Client: What surface does my minibinder cover on ribosomal large subunit pseudouridine synthase B, from an unclassified Caudoviricetes virus?

The target sequence is: METSIYTGLKFTTSEVNQNFKIKAHTTNKSGKNLNTLLGVSGLIKLVGVEFANKFIERAFNSGQDKHTSKLRSGVRVTFYSH

The starting 87-residue binder is: SLLDRLGDIMERFRPPGSTERLAGKAIRLYVVLNHEIRRALRSSSPRRGIRRLERILNRNARRLERARGSVDAMERVIDETIDELEN

Folding the sequences together gives this model.
Amino acid sequence: METSIYTGLKFTTSEVNQNFKIKAHTTNKSGKNLNTLLGVSGLIKLVGVEFANKFIERAFNSGQDKHTSKLRSGVRVTFYSH
Amino acid sequence: SLLDRLGDIMERFRPPGSTERLAGKAIRLYVVLNHEIRRALRSSSPRRGIRRLERILNRNARRLERARGSVDAMERVIDETIDELEN
């Protein structure tokens, strides 16, 4: 069950999901590129509301069809504009 | 269902606060887990494959709870969980 994890979010989840598809990307130990769909809920659960706000703001401000935020260890979160 | 239980277990791997180091590892774990779930579902024994993933996650979720309070210890548990999932 989703709880108060959205406290402090600067955007509605509907607003973000209507504008972006959000995916996480990494390379496994065999060198294969992996990805999975996150959505806003998955992003918040994994990086917390503070980082989620920053990533979403950067994606909106970029004005580009896709915007990538990099985390340590080579993990990337990419926002694809609809 | 088994997939619902895996999702519930995965939530126990959520890092505290906004620790960027742990967030990156948690995302890597999530991506690897989803890949391994898809592999298990395509295998000759999907239920056995999903049960294996569940056992790995349950065991390591307990280790993670004992490691809370130490970023280094939590990172080690997450790294080892990823390695176990990939083998």
């Amino acid at each position: 069950m989703e709880t108060s994890i959205y406290t402090g979010l600067k955007f509605t989840t509907s607003e973000v999901n209507q504008n972006f598809k959000i995916k996480a990307h990494t390379t496994n130990k065999s060198g294969k590129n992996l990805n999975t769909l996150l959505g806003v809920s998955g992003l918040i659960k994994l990086v917390g509301v503070e980082f989620a706000n920053k990533f979403i703001e950067r994606a909106f401000n970029s004005g580009q069809d896709k915007h990538t935020s990099k985390l340590r260890s080579g993990v990337r979160v990419t926002f694809y504009s609809h | 269902s088994l997939l619902d239980r895996l999702g519930d277990i995965m939530e126990r791997f959520r890092p505290p606060g906004s620790t960027e180091r742990l967030a990156g590892k948690a995302i890597r774990l999530y991506v690897v887990l989803n890949h391994e779930i898809r592999r298990a579902l395509r295998s000759s024994s999907p239920r056995r494959g999903i049960r294996r993933l569940e056992r790995i996650l349950n065991r390591n979720a307990r280790r993670l709870e004992r490691a809370r309070g130490s970023v280094d210890a939590m990172e080690r548990v997450i790294d080892e969980t990823i390695d176990e999932l990939e083998n």

Consultant: It covers a patch of strands and neighbouring helices, with hydrophobic side chains bordered by lysines and arginines. The structures are computed, and each effect comes from comparing modelled interfaces rather than from measurement.

Client: Binder H35, in helix 2, rests against target K32 and L34. Should I expect H35E to boost binding?

Consultant: No, expect no change. Glutamate keeps the L34 contact and forms a salt bridge with K32, perhaps only repaying the cost of shedding water. The starting design remains the parent sequence.

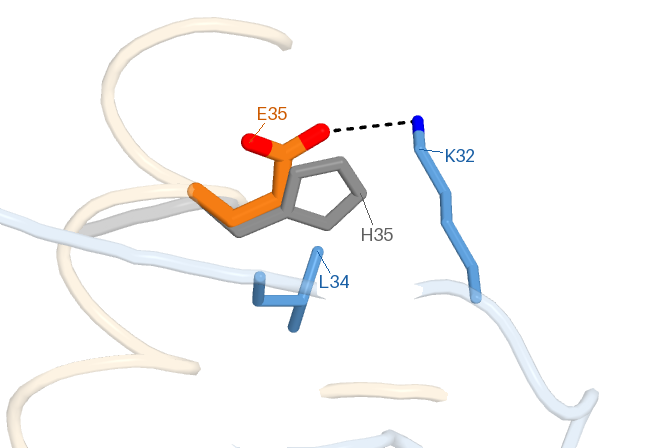
H35E beside target K32 and L34, with the old side chain gray, the new one orange and target residues blue. These views use one predicted model apiece and draw its polar contacts as dashes; the discussion ignores those that don't recur across predictions.

Client: Binder G24, also in helix 2, grazes target L71, R72 and V75. Does G24L favour binding or disfavour it?

Consultant: The prediction strongly disfavours it. The mutant has no reliable docked arrangement, suggesting that the helix lies too close to the target here to admit leucine.

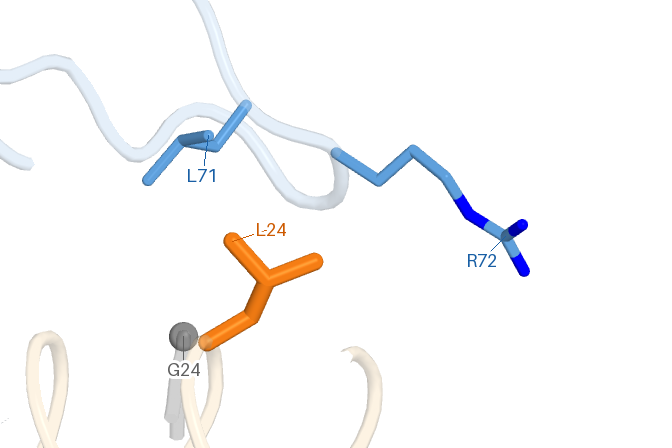
G24L with target L71 and R72.

Client: Binder Y30 lies against target T36, L38 and L46. Say whether Y30F raises binding.

Consultant: It doesn't; predicted binding is flat. Phenylalanine keeps all three contacts, so the hydroxyl appears dispensable.

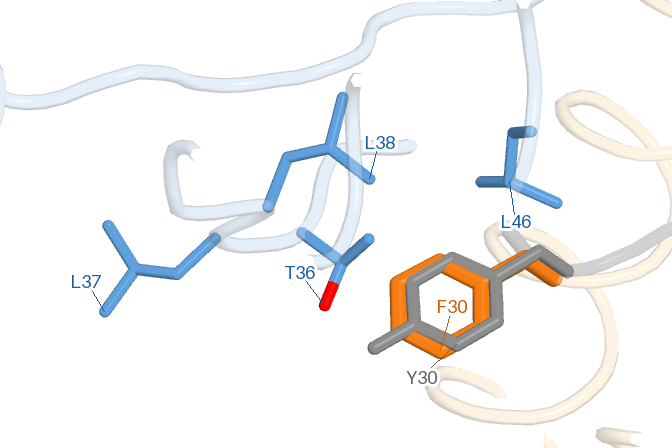
Y30F with target T36, L37, L38 and L46.

Client: Binder G7, in helix 1, makes no lasting contact. Assume G7E were introduced. Is binding predicted to drop?

Consultant: No, it's predicted to stay level. Glutamate finds no partner either, which probably explains the indifference.

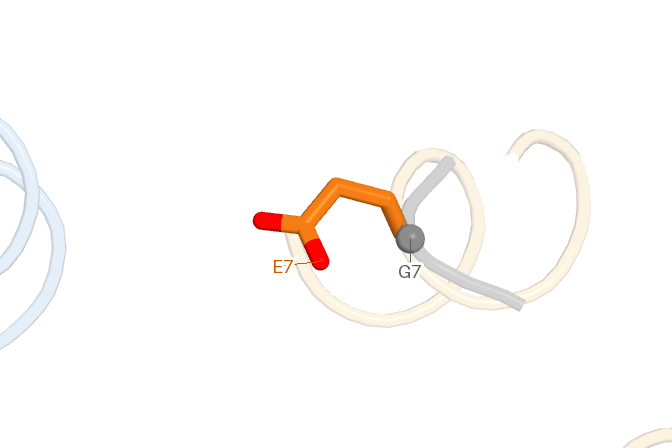
G7E, with no target residue close enough to draw.

Client: Binder R28 hydrogen-bonds to target T26 and the T27 backbone, and touches V75. Tell me whether the R28Y mutant gains or loses affinity.

Consultant: Neither; predicted affinity is unchanged. Tyrosine retains the T27 and V75 contacts but loses the T26 bond, so arginine seems to offer nothing essential.

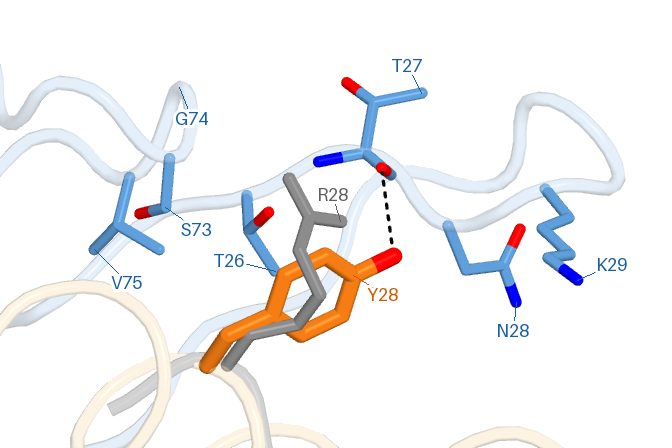
R28Y with target residues including T26, T27 and V75.

Client: Binder R38 hydrogen-bonds to the backbone of target N35. Should I expect G24Y, R28H and R38Y together to boost binding?

Consultant: No, expect a decline. Binder Y24 meets target L71 and R72, H28 touches T26 and V75 without hydrogen bonds, and Y38 has no steady partner. Crowding at position 24 is plausible, but no single replacement can be blamed.

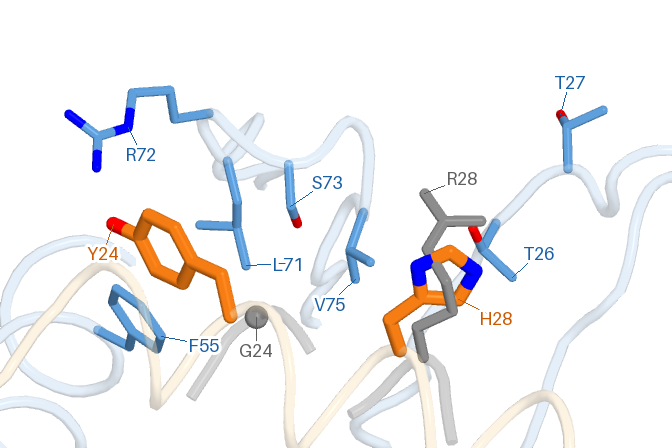
G24Y and R28H with target residues including T26, L71, R72 and V75.

Client: The binder's last residue, N87, brushes target K29. Does N87D favour binding or disfavour it?

Consultant: Neither, the prediction suggests. Aspartate forms a salt bridge with K29, but a pairing at a mobile chain end may be worth little.

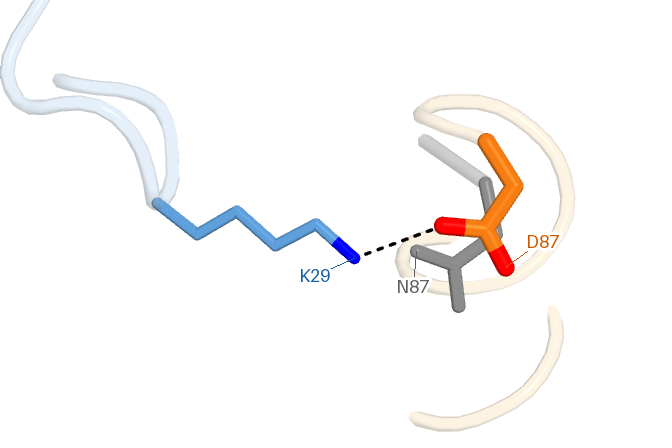
N87D with target K29.

Client: Binder R28 still has its bonds to target T26 and T27. Say whether R28E raises binding.

Consultant: It does, by a large predicted margin, and this mutant becomes the parent sequence. Glutamate loses both bonds while touching T26 and V75. Elsewhere, binder D8 takes over from E11 in pairing with target K45, E11 bonds to its backbone, and M10 reaches target L46. Since neutral tyrosine gave no gain, I infer that negative charge suits this lysine- and arginine-rich surface.

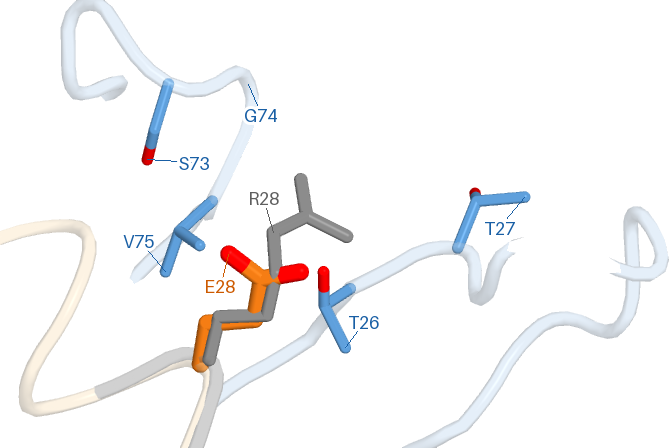
R28E with target residues including T26, T27 and V75.

Client: Binder G17, in the loop after helix 1, skims target E50. Assume G17Q were introduced. Is binding predicted to drop?

Consultant: Yes, predicted to drop steeply. Glutamine finds no stable contact, and helix 1 loses its new links to target K45 and L46. The loop may need a backbone shape that glycine adopts most easily.

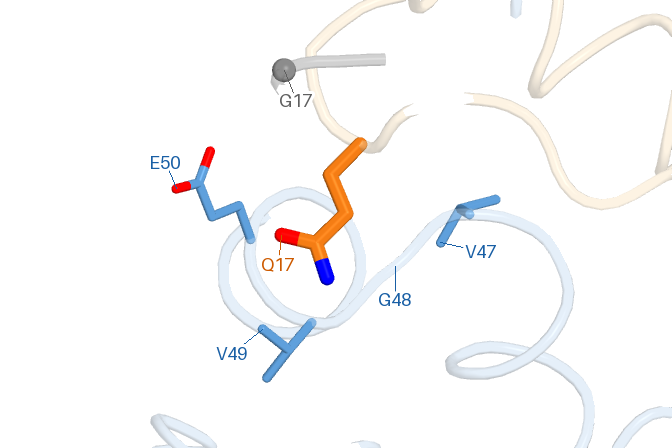
G17Q with target V47, G48, V49 and E50.

Client: Binder L6, in helix 1, just reaches target L46. Tell me whether the L6I mutant gains or loses affinity.

Consultant: It loses a great deal of predicted affinity. Isoleucine has no steady contact, and the same helix 1 links disappear. Branching next to the backbone may disturb how the helix sits.

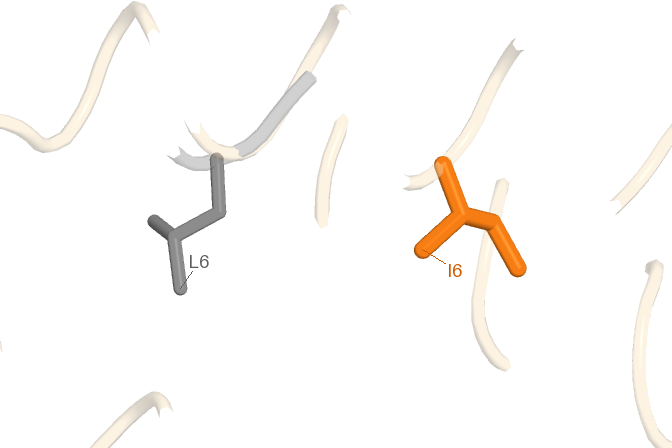
L6I, with the old binder overlaid on the new pose and no target residue close enough to draw.

Client: Binder G24 grazes target L71, S73 and V75; I27 rests on L46, V47 and V75; E28 touches T26 and V75. Should I expect G24V, I27L and E28Q together to boost binding?

Consultant: No, expect a sharp decline. Binder L27 and Q28 keep those partners and V24 presses on target L71, R72 and V75, but the helix 1 links go. Added bulk at 24 and lost charge at 28 are both suspects, though neither is isolated.

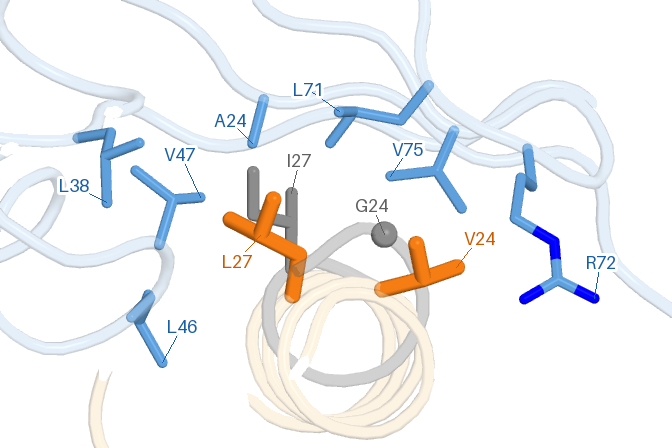
G24V and I27L with target residues including L46, V47, L71, R72 and V75.

Client: Binder Y30 still spans target T36, L38 and L46. Does Y30I favour binding or disfavour it?

Consultant: Neither, it seems from the model. Isoleucine keeps only L46, while binder I27 picks up target A24 and L71, possibly compensating. A ring appears optional here.

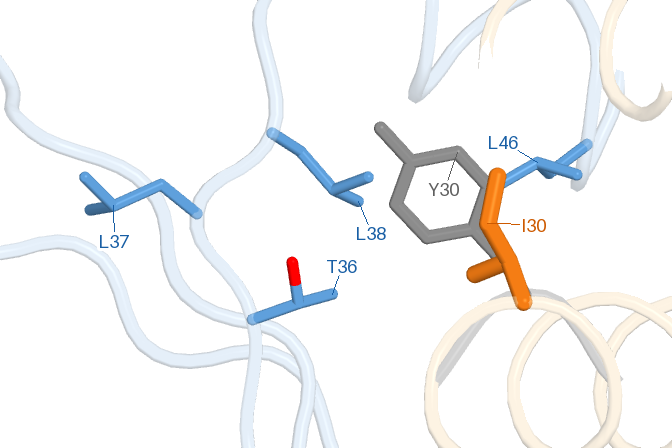
Y30I with target T36, L37, L38 and L46.

Client: Binder loop residue R14 hydrogen-bonds to the backbone of target I44 and K45, and lies against V47 and G48. Say whether R14D raises binding.

Consultant: It doesn't; it lowers predicted binding. Aspartate holds none of those contacts. It is short and cannot donate hydrogen bonds to backbone carbonyls, which likely matters more here than the target's positive charge.

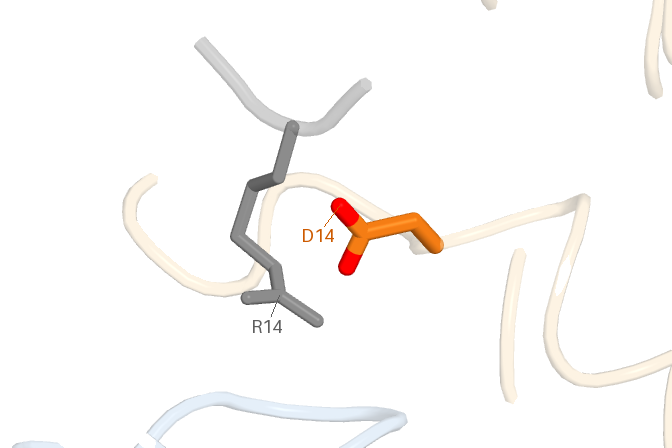
R14D, with the old binder overlaid on the new pose and no target residue close enough to draw.

Client: Binder T19, in the same loop, brushes target F51. Assume T19V were introduced. Is binding predicted to drop?

Consultant: Yes, predicted to fall a long way. Valine makes no lasting contact, and the helix 1 links vanish again. The hydroxyl may steady the loop, although the contacts don't establish that.

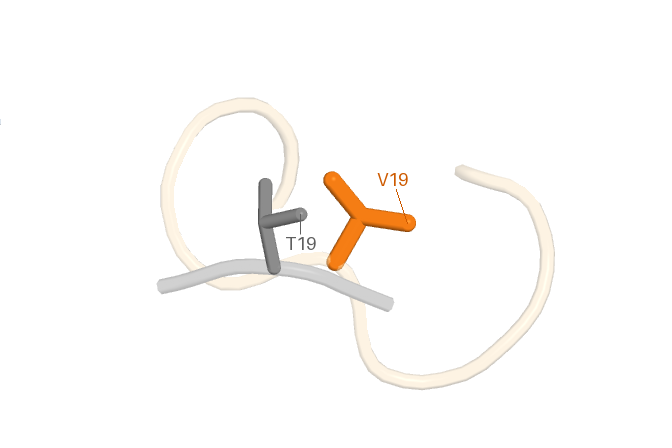
T19V, with no target residue close enough to draw.

Client: In the parent sequence, binder R38 now only skims target N35. Tell me whether the R38Q mutant gains or loses affinity.

Consultant: Neither; computed affinity is unchanged. Glutamine has no regular partner, so this position seems peripheral.

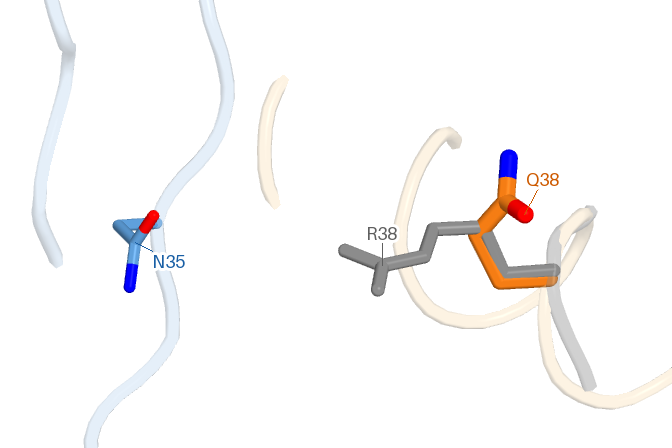
R38Q with target N35.

Client: Binder M10 leans on target L46. Should I expect M10F to boost binding?

Consultant: Yes, a boost is likely, and this mutant becomes the parent sequence. Phenylalanine keeps the L46 contact, while binder I27 gains target L71 and V77. The larger, stiffer side chain may seat the helices better on the hydrophobic patch.

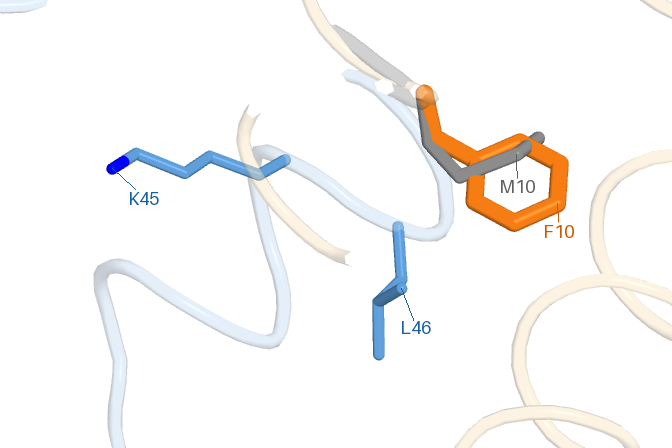
M10F with target K45 and L46.

Client: Binder D8 forms a salt bridge with target K45, E11 lies against that lysine, and T19 brushes F51. Do D8N, E11A and T19S together favour binding or disfavour it?

Consultant: The prediction favours them, and all three enter the parent sequence. Binder N8 hydrogen-bonds to target K45, A11 still touches it, and S19 stays near F51. Binder S18 also gains F51, and I27 gains target A24. Evidently K45 can do without an acidic partner, but the credit cannot be divided.

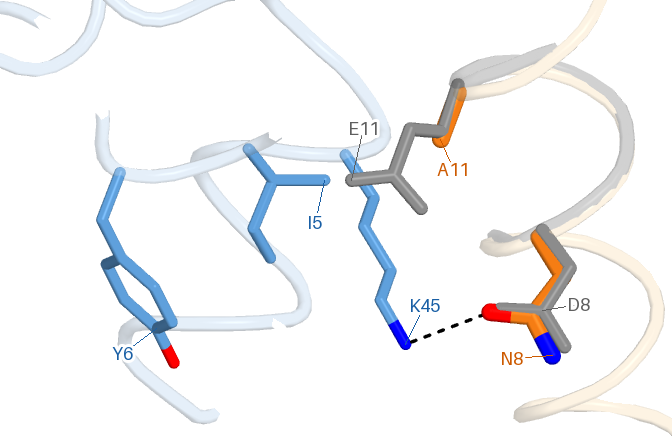
D8N and E11A with target I5, Y6 and K45.

Client: Binder G24 still grazes target L71, R72 and V75. Say whether G24W raises binding.

Consultant: It doesn't; it greatly lowers predicted binding. Tryptophan touches target F55, K70, L71, V75, R76 and V77, but binder N8 and A11 lose K45. The ring probably levers the binder out of position, so extra local contact comes at a cost.

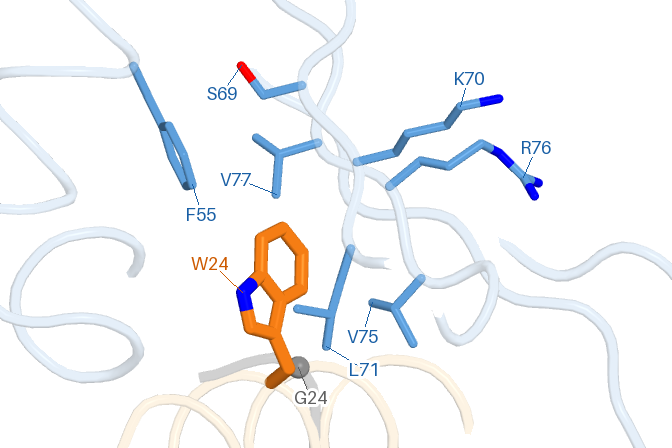
G24W with target residues including F55, L71, V75 and V77.

Client: Binder E28 now forms a salt bridge with target R72. Assume E28Y were introduced. Is binding predicted to drop?

Consultant: Yes, predicted to drop heavily. Tyrosine touches target T26 and V75 but forfeits the bridge, and binder N8, A11 and R14 lose contacts with K45. Tyrosine matched arginine earlier yet falls well short of glutamate, again pointing to negative charge.

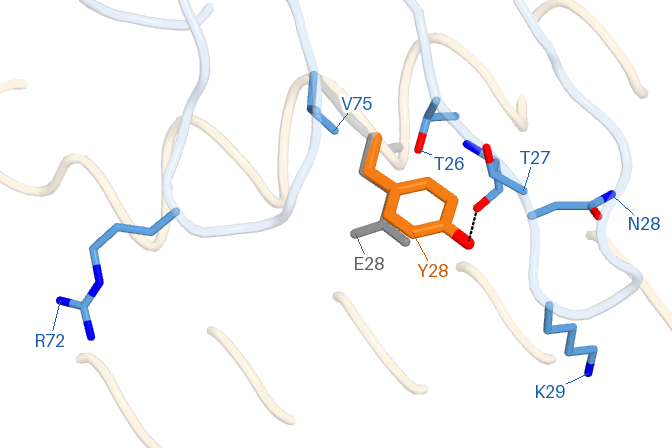
E28Y with target residues including T26, R72 and V75.

Client: Which design comes out best overall?

Consultant: The one carrying R28E, M10F, D8N, E11A and T19S, with a confidently modelled interface and far better predicted binding than the start.

Its sequence is: SLLDRLGNIFARFRPPGSSERLAGKAIELYVVLNHEIRRALRSSSPRRGIRRLERILNRNARRLERARGSVDAMERVIDETIDELEN

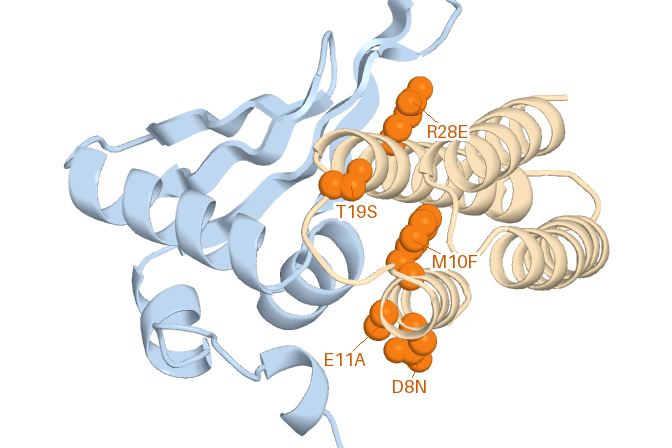
The whole final complex, with the target pale blue, the binder pale orange and the changed side chains as orange spheres.

Client: What does this target want from a binder?

Consultant: The predictions favour a close-fitting, hydrophobic helix 2, with binder I27 on target L46, V47, L71 and V75, V31 on the strands around A24 and L34, and tyrosine, phenylalanine or isoleucine at 30. They favour glycine at 24 and glutamate at 28, near target R72. Around target K45 and L46, they favour binder F10, R14 bonding to the backbone, and N8 with A11, a pair assessed only alongside S19.

They argue against bulk at 24, aspartate at 14, and departures from binder L6, G17 or a hydroxyl-bearing residue at 19, even though those three hardly touch the target. Extra salt bridges from positions 35 and 87 bring no predicted benefit.